Side-chain changes in a minibinder against a CENP-V/GFA domain protein

The target is a CENP-V/GFA domain-containing protein from leotiomyceta.

Target sequence: MTAPETTTTVRGSCLCGKIQFEMNLAKENNCLCFCNSCRKITGSVGMANSWCKHEDLKFLTPPSLMSVYEDKSPDSGGTIHRGFCGTCGSTMISENRKLFPGHWIVPVGALEFDPLTTGWRPGQEFYCKRKMPWFQTPDDTVKYHELFQRDNGNA

Starting binder sequence: NVEEFRREVARELRRGLRRFQREHGGYSEKELERVAKRMERELLPLVKTKKRMRVVIKHVNQIVLFFLKMMAGQ

Folding the sequences together gives this model.
């Protein structure tokens, strides 16, 4: 019996394979982020992410194999817990407990799917004020000025 | 013009937020205003064309739900 699904289960790993996990992907949870931190941790124009609730991701290897950098650079004074592989350097699972509690943020580059056939595409774009003018993205994404770098009360 | 597009988006965002409140409840007027202002602050600077306006309006319910989940902490 097949039921319609809004999620798919996908495997993820670091470059060397020491960190392995699986997560339930939902298309509405796919994004691009162009903030300074995302550009620095990827060495690129930004970062493509999928997020999920904590219960929608399962570590297949011990979570302690993942190193964590406590990133205190956000203007809000919050800390972003940025996971990475201490052996191969791959950016891994992160969380922002202040602005996005109860959720994992997963780099798309860690996901094990065929980029030509997966159908993964962003629905939302964060921190578009730092998007490079030459970098074109789909027209139909919802684009946000900043979002996760400004605290709620700073109007 | 840009200001007209932004006013239309702002109106539709607030309409969607109040629609959610009518159907589900659970938010004070102060919380709803905080959410509305945050949505406007993040979305309106990028609404510079009719095309951008239509994209936001098409996704109003999704945007409202996202901001409520993010700001209310679930």
């Amino acid at each position: 019996m097949t039921a319609p699904e809004t999620t798919t289960t996908v495997r993820g790993s670091c470059l060397c394979g020491k960190i392995q996990f699986e997560m339930n992907l939902a298309k509405e949870n796919n994004c691009l982020c162009f903030c300074n931190s995302c550009r620095k941790i990827t060495g690129s124009v930004g970062m493509a992410n999928s997020w999920c609730k904590h219960e929608d991701l399962k570590f297949l290897t011990p979570p302690s194999l993942m190193s964590v950098y406590e990133d205190k650079s956000p203007d809000s004074g919050g800390t972003i817990h940025r996971g990475f592989c201490g052996t191969c350097g791959s950016t891994m699972i992160s969380e922002n407990r202040k602005l996005f509690p109860g959720h994992w943020i997963v780099p798309v580059g860690a996901l094990e799917f065929d980029p030509l056939t997966t159908g993964w595409r962003p629905g939302q774009e964060f921190y578009c004020k730092r998007k490079m003018p030459w970098f074109q993205t789909p027209d139909d994404t919802v684009k946000y000025h900043e979002l996760f770098q400004r605290d709620n009360g700073n109007a | 013009n840009v200001e007209e597009f932004r006013r239309e988006v702002a109106r539709e965002l607030r309409r969607g937020l109040r629609r959610f409140q009518r159907e589900h409840g659970g938010y004070s007027e102060k919380e709803l205003e905080r959410v509305a202002k945050r949505m406007e602050r993040e979305l309106l600077p990028l609404v510079k064309t009719k095309k951008r306006m239509r994209v936001v309006i098409k996704h109003v319910n999704q945007i409202v739900l996202f901001f409520l989940k993010m700001m209310a902490g679930q």

All structures and binding outcomes here are computational predictions, and none has been measured.

The first variant combined E42D, L43F and M71F in the starting binder. In its second helix, E42 hydrogen-bonded to the target's backbone from H145 to L147 and L43 rested on the target's Y144, while M71, in the third helix, had no stable contact. Predicted binding deteriorated sharply, so the starting design remained the template. No reliable pose emerged, and the damage could not be assigned to any one change.

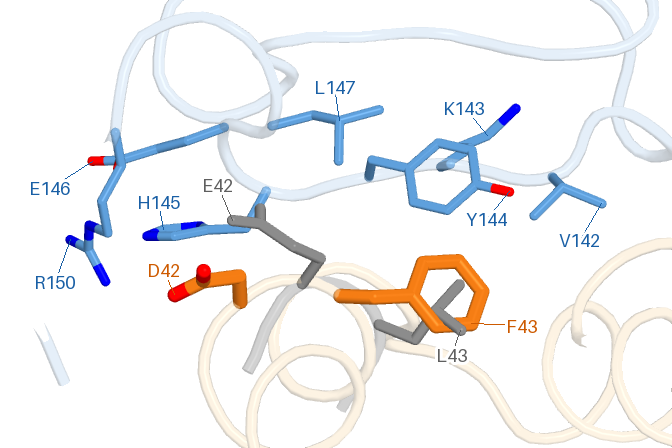
E42D and L43F overlaid on the template's pose near target Y144 to L147, with old side chains gray, new ones orange and target residues blue. These views use one predicted model apiece and draw its polar contacts as dashes; only those that persist from model to model count as bonds in the text.

Next came R38L and V55A. R38, in the second helix, hydrogen-bonded to the backbone of the target's L147, and V55, in the third, lay against the target's D140. Incorporating the pair greatly reduced predicted affinity and left the pose uncertain. Alanine may have been too small to cover D140, but neither change was tested alone.

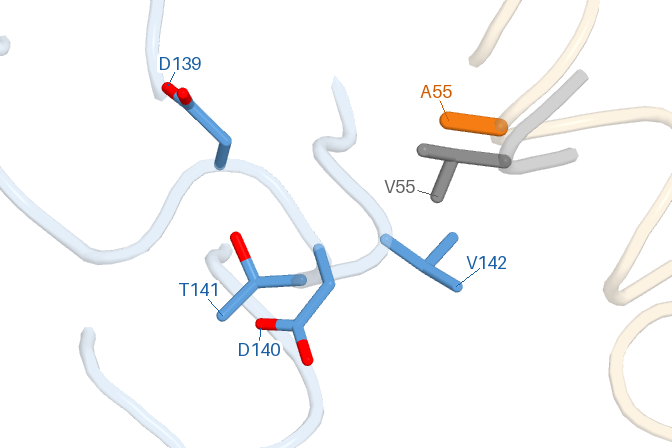
V55A beside target D139 to V142.

I63S changed a third-helix residue that packed against the target's V142. Modelled binding went down steeply, with no dependable pose. A small, polar serine probably could not replace the hydrophobic surface that isoleucine offered the valine.

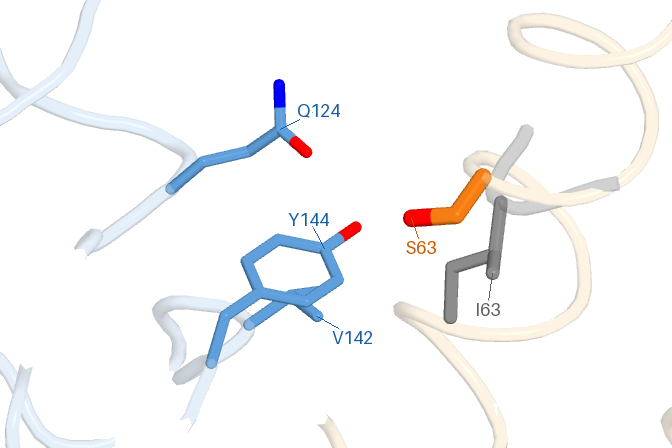
I63S overlaid on the template's pose near target Q124, V142 and Y144.

R41N and E42R altered neighbours in the second helix. R41 only grazed the target's H145 and D151, while E42 made its backbone hydrogen bonds close to the target's negatively charged E146. This binder was predicted to be far looser than the template and had no convincing pose. Arginine at 42 might seem a natural partner for E146, but any benefit may have been outweighed by lost hydrogen bonds or by R41N.

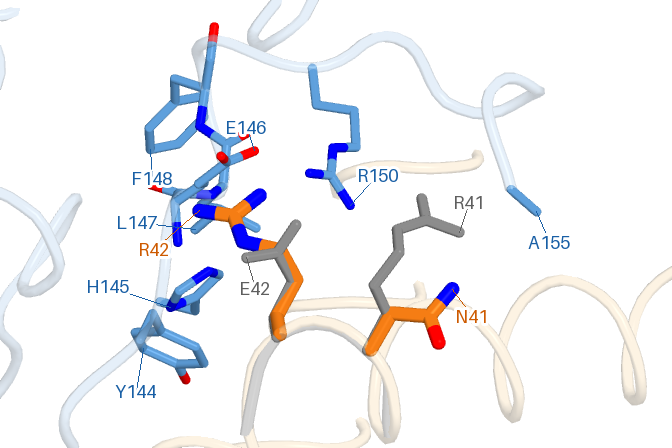
R41N and E42R overlaid on the template's pose near target Y144 to F148.

L43F was then tried alone, at the leucine touching the target's Y144. The variant's computed binding underperformed the template, though less severely than the first variant's had. Its pose was again unreliable. The larger, rigid ring may have fitted poorly where leucine sat.

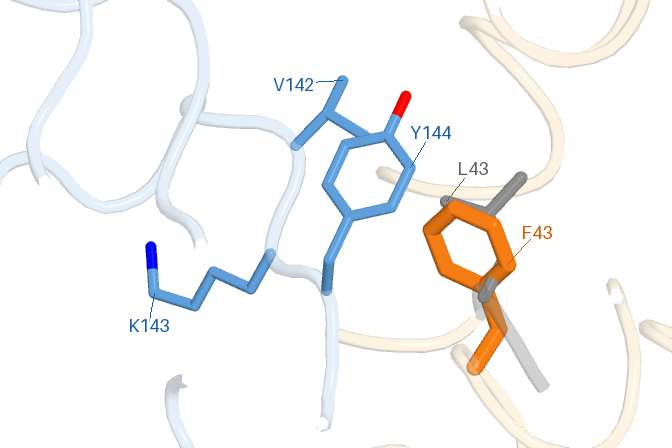
L43F beside target V142, K143 and Y144.

L46Y changed the loop between the second and third helices, where leucine touched the target's C128, K143 and Y144. For this variant, predicted binding improved, and it became the template. Tyrosine kept those contacts, added packing and a hydrogen bond with the target's H145, and bonded to the backbone of the target's K129. A ring tipped with a hydroxyl seemed to suit a site offering both packing surface and polar partners. Elsewhere, the binder's P45 left H145, and its R52 traded backbone hydrogen bonds for a salt bridge with the target's D139.

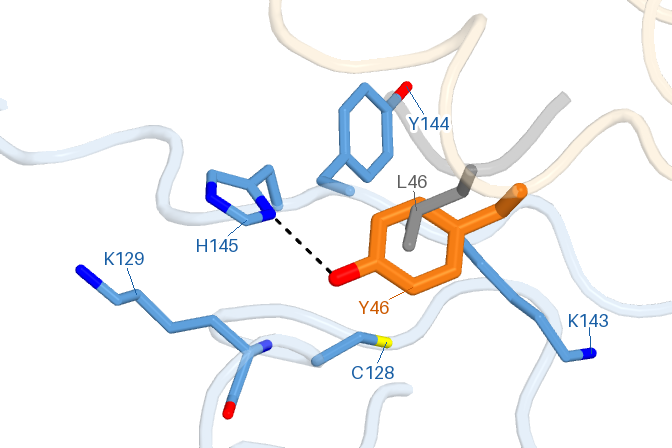
L46Y among target C128, K129 and K143 to H145.

K69F replaced a third-helix lysine that had no consistent target contact. Incorporating it cut predicted affinity heavily, and the model could not place the binder with confidence. The template's contacts did not explain the loss.

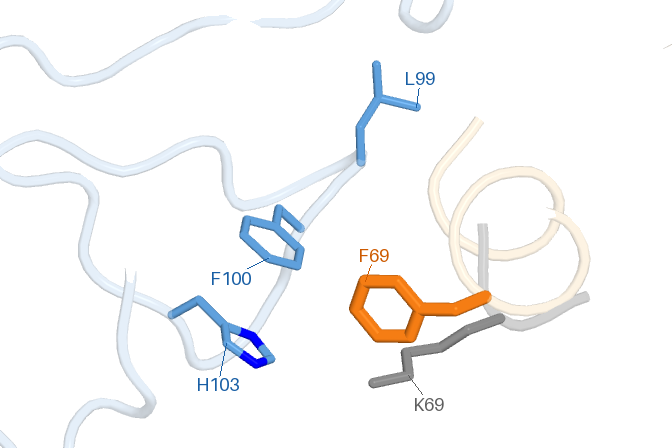
K69F overlaid on the template's pose near target L99, F100 and H103.

R38M replaced an arginine that by now hydrogen-bonded to the backbone of the target's L147 and Q149. Modelled binding stayed about where it was, and the template was retained. Methionine made no lasting contact, so those bonds appeared dispensable. That cast some suspicion on V55A in the earlier pair, although leucine at 38 need not behave like methionine.

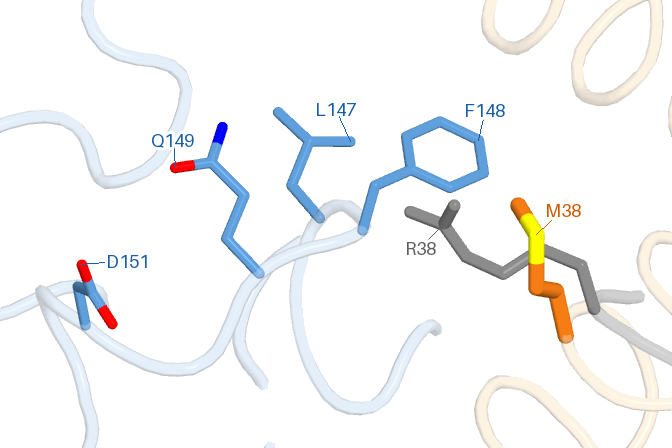
R38M near target L147, F148, Q149 and D151.

Y46W, I63T and Q74Y were made together. Y46 held its packing and hydrogen bonds around the target's K129 and H145, I63 touched the target's V142, and the terminal Q74 had no steady partner. The binder was predicted to be much looser than the template, with no trustworthy pose. Tryptophan lacks tyrosine's hydroxyl, and threonine, like serine before it, made position 63 smaller and more polar. Either could have contributed, and Q74Y could not be excluded.

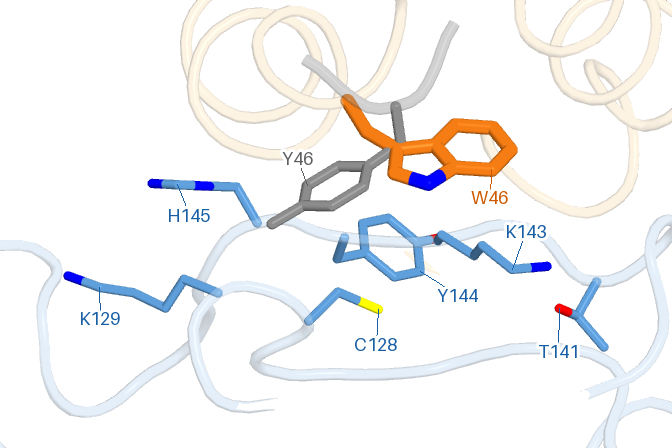
Y46W among target C128, K129 and K143 to H145.

The next variant carried E42Q, F66L and A72K. E42 bonded to the target's backbone beside E146. In the third helix, F66 packed on the target's F126, L147 and F148, and A72 made no regular contact. The variant's computed binding outperformed the template, and all three changes were carried forward. Q42 kept most of the backbone bonds, L66 touched the target's Y144 and L147, and K72 found no stable partner. Removing the repulsion from E146 while preserving hydrogen bonding was a plausible reason, though E42Q was not isolated.

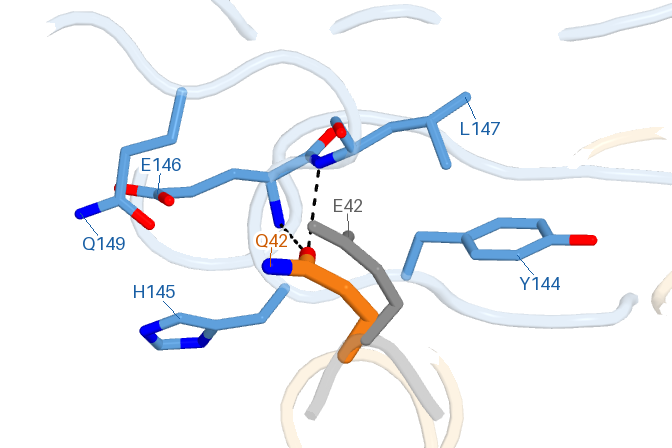
E42Q alongside target Y144 to L147.

R52E and F67A both lay in the third helix. R52 formed a salt bridge with the target's D139 but sat near its like-charged K143, and F67 packed on the target's Y144 and L147. Predicted binding improved, making this variant the template. E52 had no steady contact, while A67 touched the target's F148, as the binder's R38, M39 and Q42 now did too. Removing the bulky ring may have let F148 settle between the two helices. Relief of repulsion near K143 could also have helped.

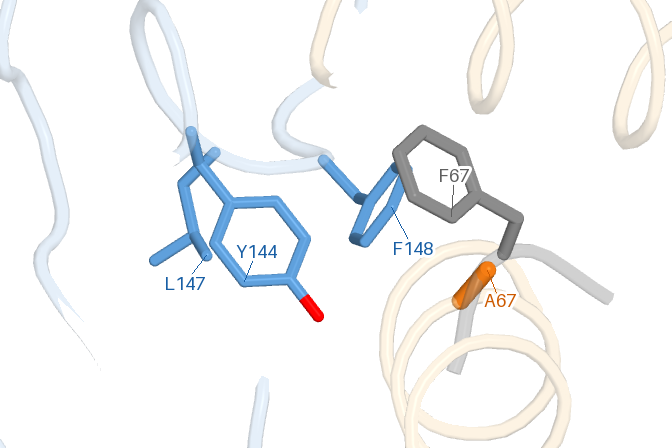
F67A near target Y144, L147 and F148.

M39W and M71D changed two methionines, in the second and third helices, that both touched the target's F148. Incorporating them lowered predicted affinity drastically. W39 lay against the target's Y144 and L147 instead, D71 lost contact, and the binder's R38, Q42 and L66 all lost F148 as well. The pocket around that ring apparently came apart, whether from tryptophan's bulk, aspartate's charge or both.

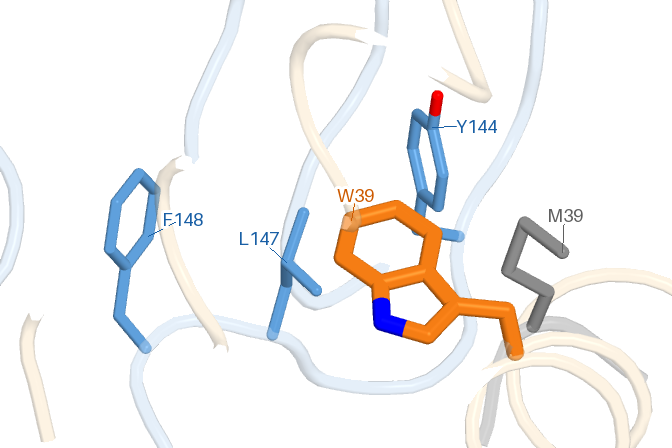
M39W near target Y144, L147 and F148.

M70L changed a third-helix residue touching the target's L99, F100, L147 and F148. Modelled binding held roughly level, and methionine stayed in the template. Leucine kept all of those contacts except L99, suggesting that either hydrophobic side chain could serve this patch.

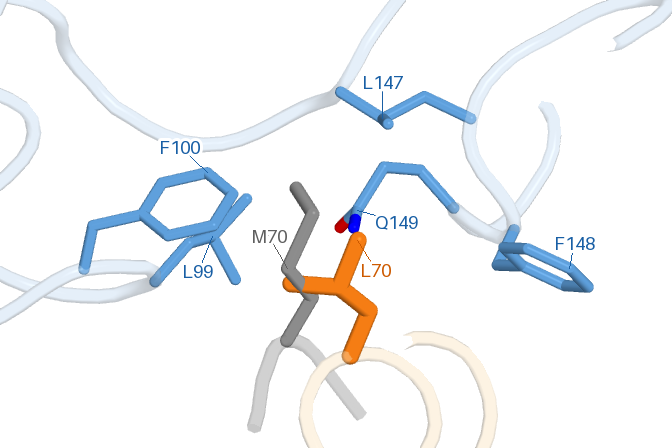
M70L among target L99, F100, L147 and F148.

K51E and L66K were paired in the third helix. K51 made a salt bridge with the target's D139, and L66 packed on the target's F126, Y144 and F148. This binder was predicted to be far looser than the template, and its placement was uncertain. One change would face an acid with another acid, and the other would push a charge into an aromatic patch, so either might have been enough.

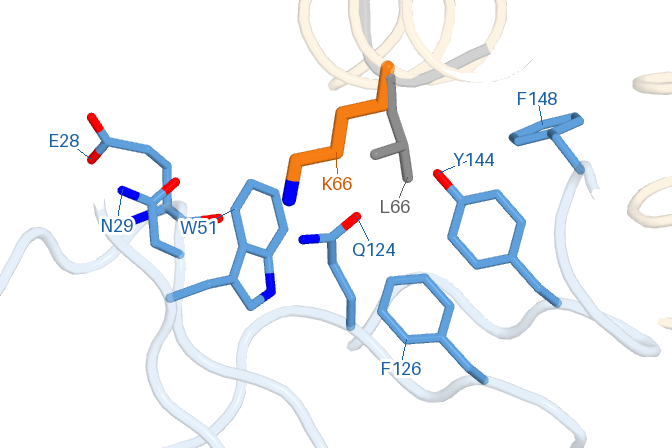
L66K overlaid on the template's pose near target W51, F126, Y144 and F148.

Q42I replaced the glutamine that hydrogen-bonded to the target's backbone from H145 to L147 and packed on its E146, L147 and F148. The variant's computed binding fell far short of the template, without a credible pose. Isoleucine's side chain cannot form hydrogen bonds, and its branching near the backbone may have hindered the close approach to H145.

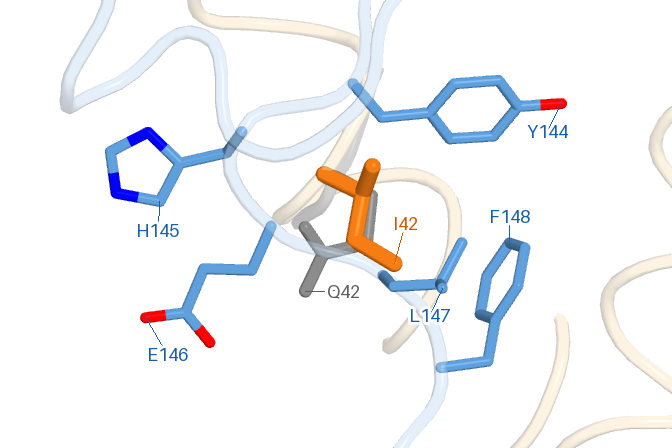
Q42I overlaid on the template's pose near target Y144 to F148.

R38E reversed the charge of an arginine that now packed on the target's F148 and bonded to the backbone of F148 and Q149. Predicted binding improved, and the change was kept. E38 retained only the packing. Further back along the helix, the binder's R34 gained a salt bridge with the target's D151 and a bond to the backbone of N154, and its E31 reached the target's A155. The binder's Q74 lost its contacts with F148 and R150. Since losing the arginine had made little difference with methionine, glutamate may have helped indirectly, by letting the target's tail lie along the helix.

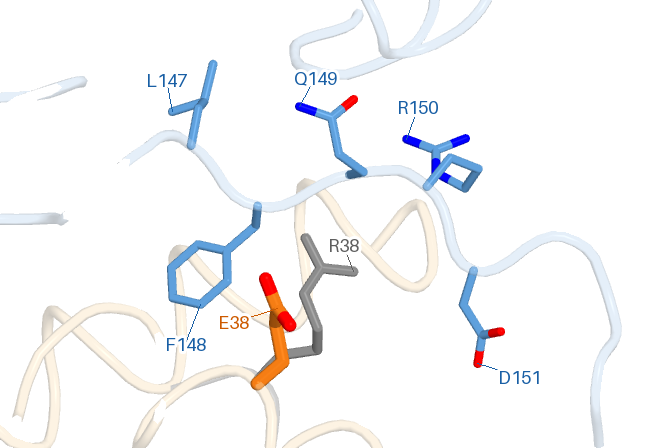
R38E near target L147 to D151.

That variant was the best overall, with a confidently modelled interface and predicted binding far better than the start. It carried R38E, E42Q, L46Y, R52E, F66L, F67A and A72K.

Final binder sequence: NVEEFRREVARELRRGLRRFQREHGGYSEKELERVAKEMERQLLPYVKTKKEMRVVIKHVNQIVLLALKMMKGQ

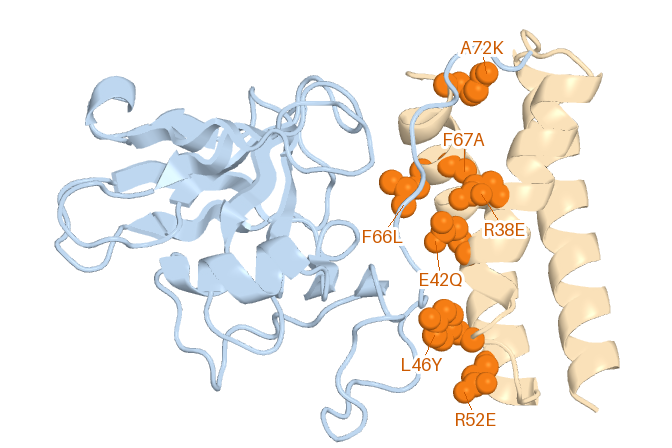
The final complex, with the target pale blue, the binder pale orange and side chains differing from the start as orange spheres.

The predictions favored a binder that gripped the target's stretch from D139 to its C-terminus with hydrophobic side chains of moderate size. On the binder, that meant leucine at 43 against Y144, isoleucine at 63 against V142 and Y144, and methionine or leucine at 70 near F100 and L147. The target's F148 was enclosed by a group including M39, L66, A67 and M71, with the small residue at 67 probably making room.

For polar contacts, the predictions favored tyrosine at 46, reaching the target's K129 and H145, and glutamine at 42, bonding to the backbone beside E146. Glutamate was preferred at 38. Positive binder residues met the target's acids in the final model, K51 with D139, R41 with E146, and R34 and K72 with D151, though none of these bridges was tested alone.

The single changes to avoid, by these predictions, were phenylalanine at 43 or 69, serine at 63 and isoleucine at 42. Tryptophan at 39 or 46, alanine at 55, glutamate at 51 and a charge at 66 or 71 also looked risky, but were only seen alongside other changes.